# Side-chain swaps in a minibinder for an Aliiroseovarius protein

The target is a beta-lactamase hydrolase domain-containing protein from Aliiroseovarius sp.

Target sequence: MIPGLEDVDVKALDDRVTVAGQIRPDHVPAIAAAGFACVMMNRPEHEEYGQPDWGAIITACEAAGIEARYAPMSDRASALQAVDLFRMALSEVDGPIFAFCRSGARCEILYQAALG

Starting binder: NELEKLFKKLSPKKQKMVKEMIKVMKEEKKEYKKAKKEAKAGKVSAELPEIILKDMALFLFIFFKFLEMGED

Computed backbone of the complex, before any changes:
Amino acid sequence: MIPGLEDVDVKALDDRVTVAGQIRPDHVPAIAAAGFACVMMNRPEHEEYGQPDWGAIITACEAAGIEARYAPMSDRASALQAVDLFRMALSEVDGPIFAFCRSGARCEILYQAALG
Amino acid sequence: NELEKLFKKLSPKKQKMVKEMIKVMKEEKKEYKKAKKEAKAGKVSAELPEIILKDMALFLFIFFKFLEMGED
Repeated sequence: MIPGLEDVDVKALDDRVTVAGQIRPDHVPAIAAAGFACVMMNRPEHEEYGQPDWGAIITACEAAGIEARYAPMSDRASALQAVDLFRMALSEVDGPIFAFCRSGARCEILYQAALG
Repeated sequence: NELEKLFKKLSPKKQKMVKEMIKVMKEEKKEYKKAKKEAKAGKVSAELPEIILKDMALFLFIFFKFLEMGED
């Protein structure tokens, strides 16, 4: 349980990658305090009505001193791109990655594909 | 028996990938069933089950794409 993320479904896959369901900008300070170097969004913007704005999450990440990366998966083409973007993040980010989508499932599948 | 033989031919890395992807697929199936029930009850959007089903189809696409690419 990460303090401040009690209302988010969070799952550590290993020491590099934690996956989660949808976050809000006000969750980002807790993600940063837990030691994550990067927040990655694996769902497209505007997927559901009322979905938090990615721009607001980016702003919160900038204020907290952590990277924000956008790697959405919503069709076959974007899925292949998202695997590549996940691999880039694993190579480029120095530290653990907090990846989120609607439920965390897309994030987990993308990570497993990135490792293959 | 035949499925088990095919699985054992995969590298240890690919075997781990298959196991983890199956776990995620099982969890998404549970989420799909829950979403259908709740959408019928008016508790969540009628579109939520469709979003989950679309994701499951994409997971299968990724599964075959990256499993087939492997050294198996």

Nothing here is measured; every structure and every effect on binding is a computed prediction.

## Helix 2 and the early turns of helix 3

Problem: Say whether M17H+E28M+D55Y raises the binder's predicted binding.

Solution: It doesn't; it lowers it, and no reliable bound arrangement emerges. In the starting design, M17 grazes target Q112 and G116, while E28 and D55 form salt bridges with target R102 and R106. Removing both acids may be costly, but no swap can be blamed individually. The starting design remains the parent, meaning the best so far, on which each new design is built.

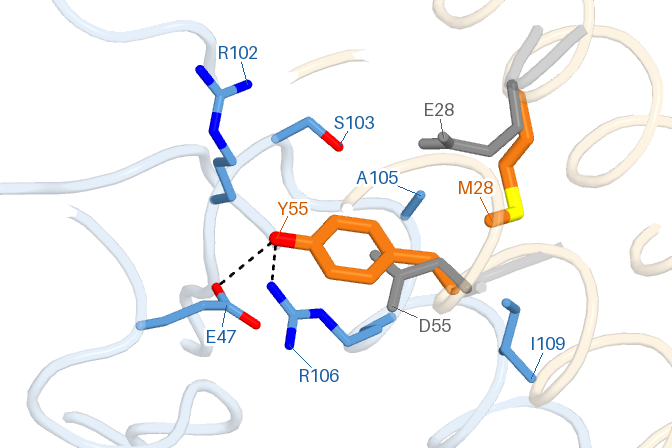
D55Y and E28M near target R102 and R106, with old side chains gray, new ones orange and target residues blue. The close-ups each come from a single predicted structure, whose polar contacts are dashed; the text counts only contacts that most of the models share.

Problem: Is the binder predicted to be worse than the parent after E20K+V24I+M69K?

Solution: No, it binds better in the model. On helix 2, E20 sits close to the like-charged target E108, whereas K20 lies against target Q112. I24 keeps valine's contacts with target E108 and I109 but not A105. Neither residue at 69 makes a lasting contact. Relief of repulsion is plausible, though the swaps are not separated. All three carry forward.

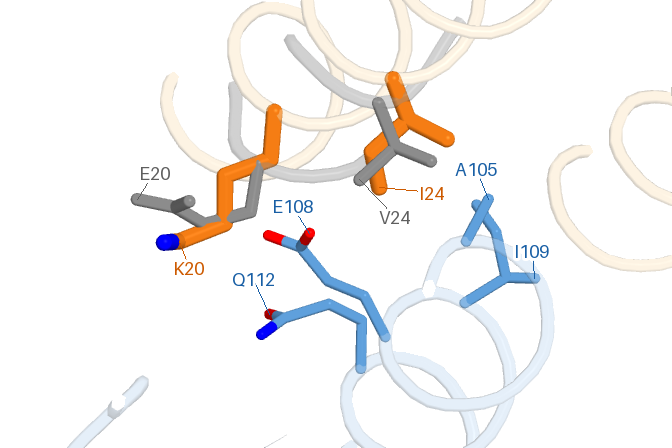
V24I and E20K with target A105, E108, I109 and Q112.

Problem: Could E47K give the binder a tighter hold on the target?

Solution: Yes, a tighter hold is predicted. Neither side chain at this helix 3 position touches the target consistently, and binder E28 loses a hydrogen bond to target S103, so contacts do not explain the gain. A positive charge may suit the nearby acidic loop, which holds the target's own E47 and E48. K47 joins the parent.

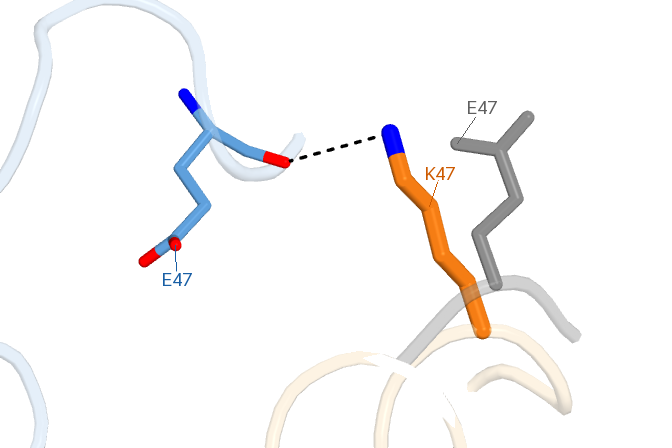
Binder swap E47K beside the target's E47.

Problem: If E28Q were made, would you expect a stronger or weaker binder?

Solution: Neither; it is predicted to be comparable. By now E28 only brushes target R102, S103 and A105, and the neutral Q28 rests on A105. The charge seems dispensable in this parent, which stays unchanged.

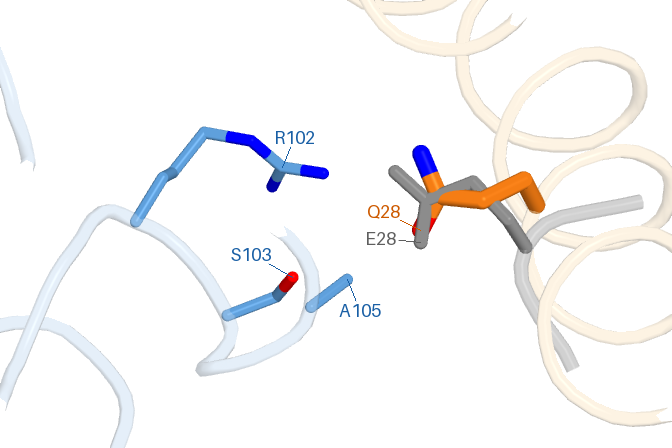
E28Q with target R102, S103 and A105.

## Helix 3 across the target's arginines and L80

Problem: Would L48E be a step backward for this binder?

Solution: Yes, predicted binding worsens. L48 leans on target R102. Glutamate forms a salt bridge with that arginine but also approaches target E48. Repulsion and the loss of nonpolar contact probably outweigh the new pairing, so L48 stays.

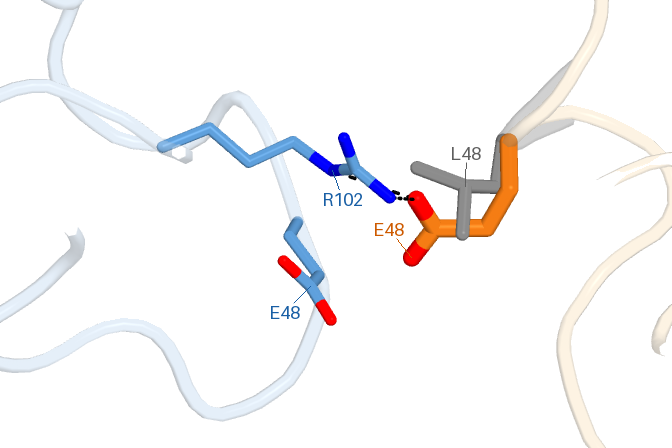
L48E with target E48 and R102.

Problem: Does the I52Y variant bind the target more tightly than the parent?

Solution: No; predicted binding is much weaker. I52 also rests on target R102, whereas tyrosine only skims S103 and R106. The binder shifts, and its K54 loses a hydrogen bond to the backbone of target S74. The ring apparently cannot reproduce isoleucine's fit, and I52 is kept.

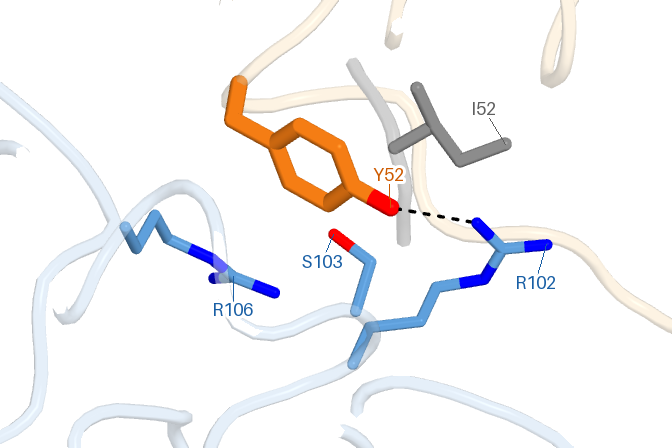
I52Y with target R102, S103 and R106, the old binder overlaid on the new pose.

Problem: Say whether I51G+D55E+F61Y raises predicted binding.

Solution: It doesn't; it lowers it sharply, leaving no dependable model of the complex. In the parent, I51 lies against target E47 and E48, D55 pairs with R106, and F61 covers R76 and L80. Glycine removes a side chain and tends to loosen helices, glutamate lengthens the acid, and tyrosine adds a hydroxyl. Any could contribute, and none is kept.

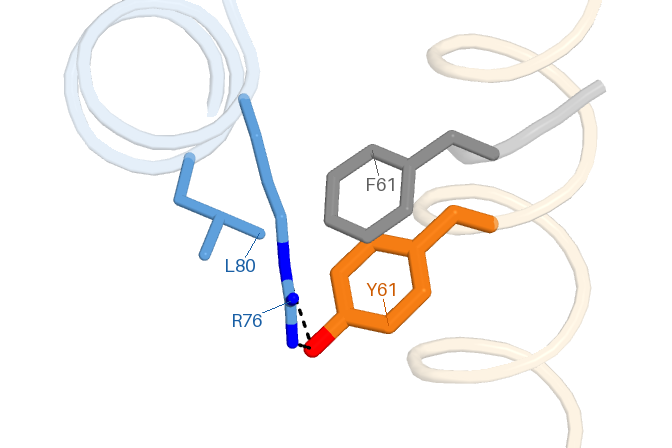
F61Y with target R76 and L80.

Problem: Is the binder worse than the parent after D55M?

Solution: Yes, it is predicted to bind far worse. Methionine touches target S74 and R106 but cannot replace aspartate's salt bridge to R106. Binder I52 also loses target R102, and binder I62 loses M73, although binder E31 gains a salt bridge to R102. The short acid seems to anchor this stretch, a reading consistent with the earlier combinations containing tyrosine or glutamate here. D55 stays.

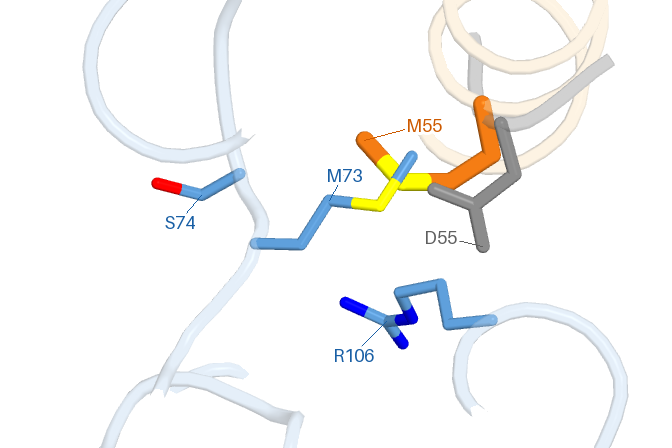
D55M with target M73, S74 and R106.

Problem: Could F66Y give the binder a tighter hold?

Solution: No, the predicted hold is much looser. Late in helix 3, F66 sits among the nonpolar target residues L80, V83 and A113. Tyrosine hydrogen-bonds to the L80 backbone and reaches R87, but leaves A113 as the binder shifts. Accommodating the hydroxyl may cost more than the bond returns. F66 remains.

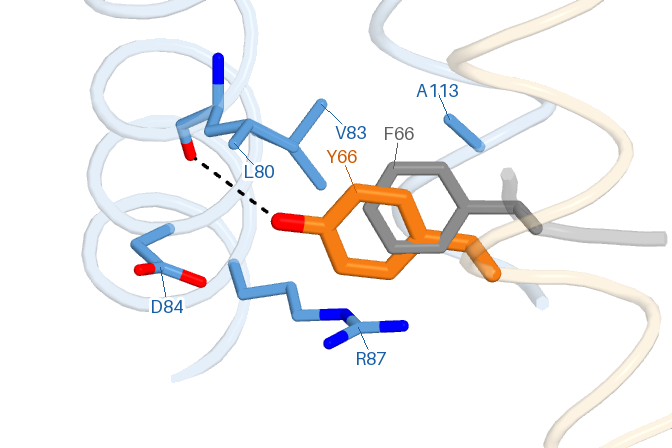
F66Y with target L80, V83, D84, R87 and A113.

Problem: Would you call the F61D variant a stronger or weaker binder?

Solution: Weaker, by prediction. Aspartate gains a salt bridge to target R76 but gives up phenylalanine's contact with L80, and binder K65 now sits near the like-charged R76. Covering both the arginine and the leucine appears more valuable than pairing charges, so F61 stays.

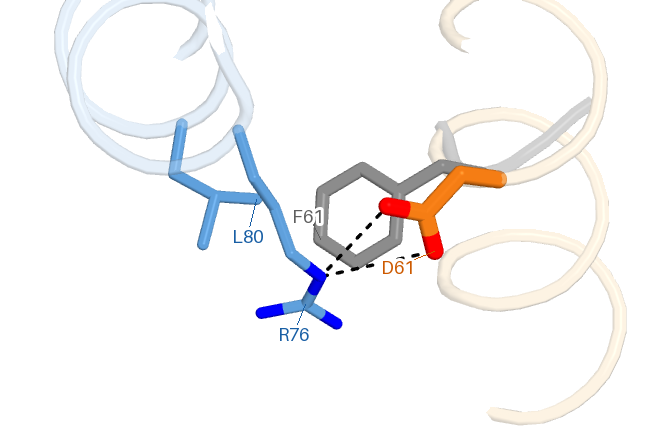
F61D with target R76 and L80.

## The target's last helix and neighbouring surfaces

Problem: Would M17I be a step backward?

Solution: No, it is a large predicted step forward. On helix 2, methionine hardly reaches target Q112, while isoleucine settles against both Q112 and L115. Binder M21 gains target Q112 and A113, and F66 gains G116, although K65 and F66 lose L80. The compact, branched side chain seems to seat the binder against the target's last helix. I17 enters the parent.

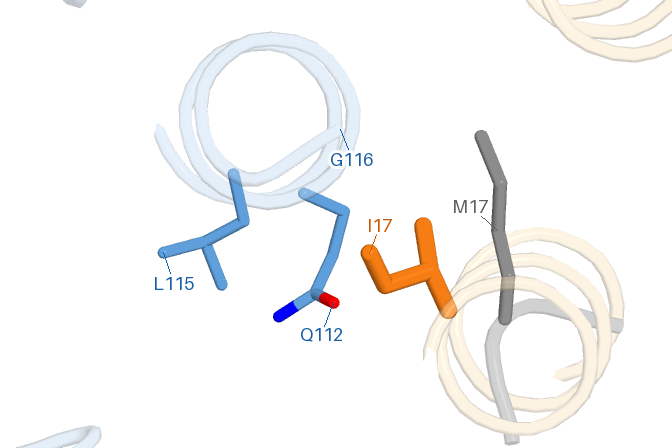
M17I with target Q112, L115 and G116.

Problem: Does K29E+I62V+D72N bind more tightly than the parent?

Solution: No; computed binding is far weaker. Binder positions 29 and 72 have no persistent target contact before or after. In helix 3, I62 touches target M73, A79 and I109, but valine retains only I109. Binder K13 and I17 also lose target L115. Suspicion falls on I62V, though this design cannot isolate it. The parent stands.

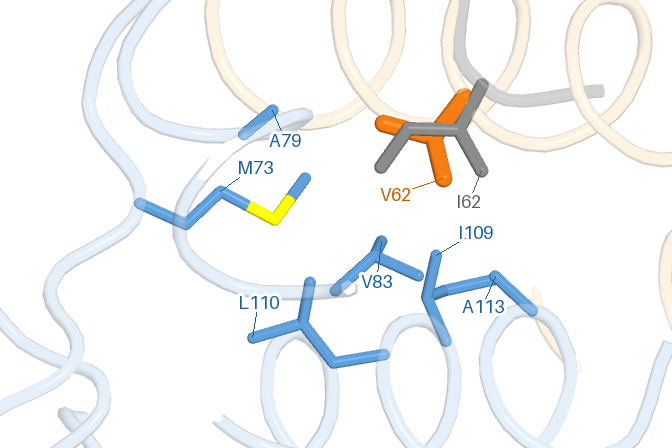
I62V with target M73, A79, V83, I109, L110 and A113.

Problem: Say whether K13R raises predicted binding.

Solution: It doesn't; it lowers it greatly. K13, on helix 2, donates a hydrogen bond to the backbone of target L115, while arginine merely grazes G116. Binder I17 loses Q112 and L115, and M21 loses Q112. With the charge unchanged, lysine's size and geometry probably matter. K13 is retained.

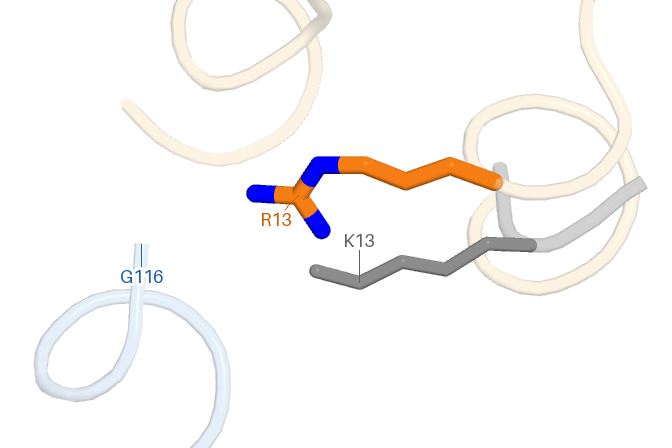
K13R with target G116, the old binder overlaid on the new pose.

Problem: Is the binder worse than the parent after M21Y+I51F+F61Y?

Solution: Yes, it is predicted to bind much worse, and its placement becomes uncertain. In the parent, M21 fits against target I109, Q112 and A113, I51 against E47 and E48, and F61 against R76 and L80. Every swap adds bulk, so crowding is possible, but the cause is unresolved. All are discarded.

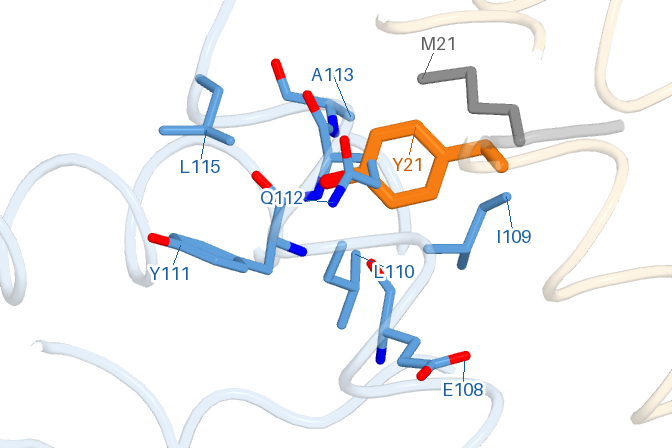
M21Y near target I109, Q112 and A113, the variant overlaid on the earlier design's pose.

Problem: Could I62V alone give a tighter hold?

Solution: No, a far looser hold is predicted. Valine again loses target M73 and A79, while binder K13 and I17 again lose L115. This swap is therefore enough for a large loss without K29E or D72N. Isoleucine's extra carbon seems to fill a nonpolar hollow and help position both helices. I62 stays.

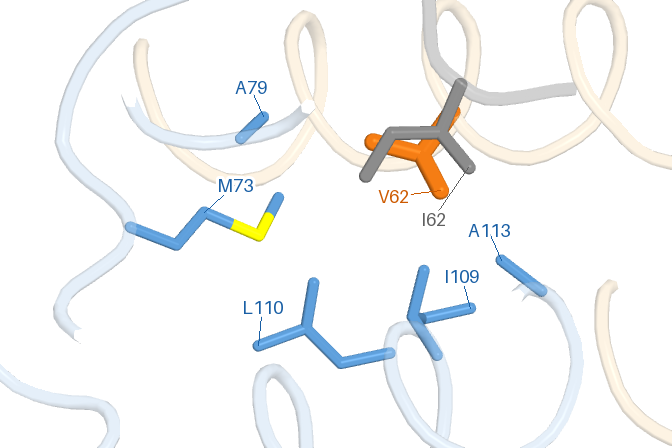
I62V with target M73, A79, I109, L110 and A113.

Problem: If I17F were made, would you expect a stronger or weaker binder?

Solution: Much weaker, the model says. Phenylalanine keeps target Q112 but loses L115, and the contacts that M21 and F66 gained with I17 disappear. Since methionine also trails isoleucine, shape probably counts for more than hydrophobicity alone. The parent keeps I17.

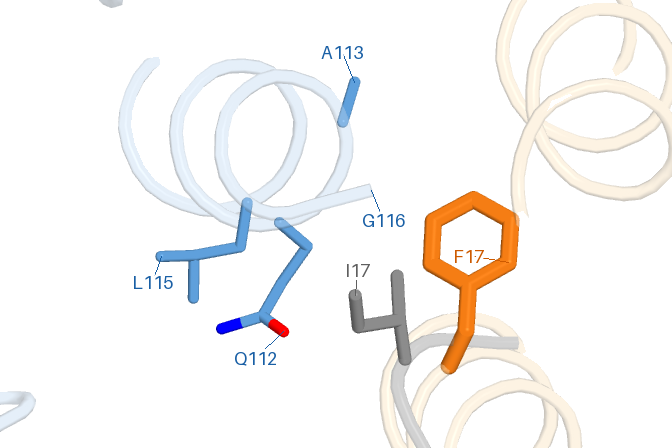
I17F with target Q112, A113, L115 and G116.

Problem: Would K65E be a step backward?

Solution: No, the prediction is more like standing still. Lysine and glutamate both only skim target L80 from this helix 3 position, which may explain why reversing the charge matters little. The swap is not adopted.

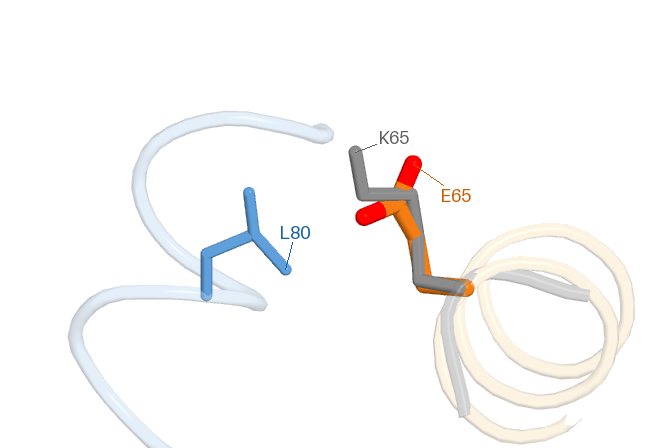
K65E with target L80.

Problem: Does I52E bind more tightly than the parent?

Solution: No; predicted binding is far weaker, with no trustworthy bound pose. I52 lies against target R102, so an acid might seem a natural partner. Together with I52Y, however, the result suggests that this site prefers a compact nonpolar side chain. I52 stays.

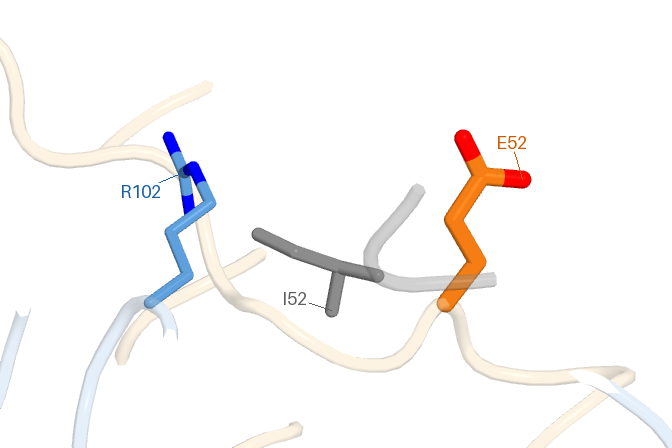
I52E with target R102.

## What the target wants from a binder

The best design carries M17I+E20K+V24I+E47K+M69K. It has a confidently modelled interface and is predicted to bind far better than the starting design.

Final binder: NELEKLFKKLSPKKQKIVKKMIKIMKEEKKEYKKAKKEAKAGKVSAKLPEIILKDMALFLFIFFKFLEKGED

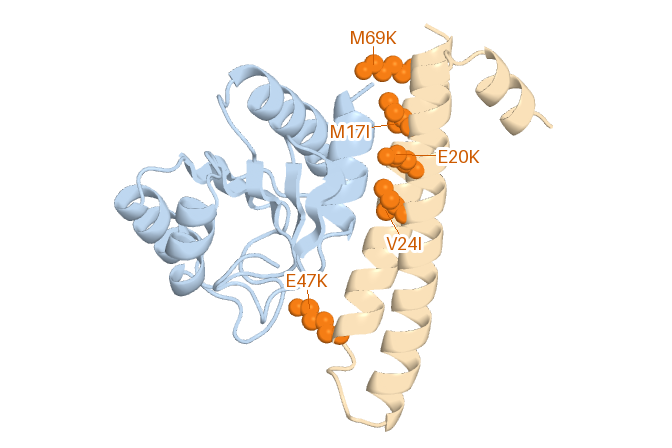
The final complex, with the target pale blue, the binder pale orange and side chains differing from the start as orange spheres.

On helix 2, the predictions favor lysine at 13 for the target's L115 backbone and isoleucine at 17 against Q112 and L115. M21 and I24 cover target I109. K20 avoids an acid beside target E108, though its benefit is seen only in combination.

On helix 3, they favor lysine over glutamate at 47, aliphatic L48 and I52 against target R102, and aspartate at 55 for R106. They also favor isoleucine at 62 between target M73, A79 and I109, and phenylalanine at 61 and 66. Binder L58 and F59 contact target M73 and its surroundings but are untested. Positions 28 and 65 tolerate E28Q and K65E.

The predictions argue against trading nonpolar contact for an acid at 48, 52 or 61, even beside a target arginine. They also disfavor the rings tried at 17 and 52, a hydroxyl at 66, and the seemingly mild swaps K13R and I62V.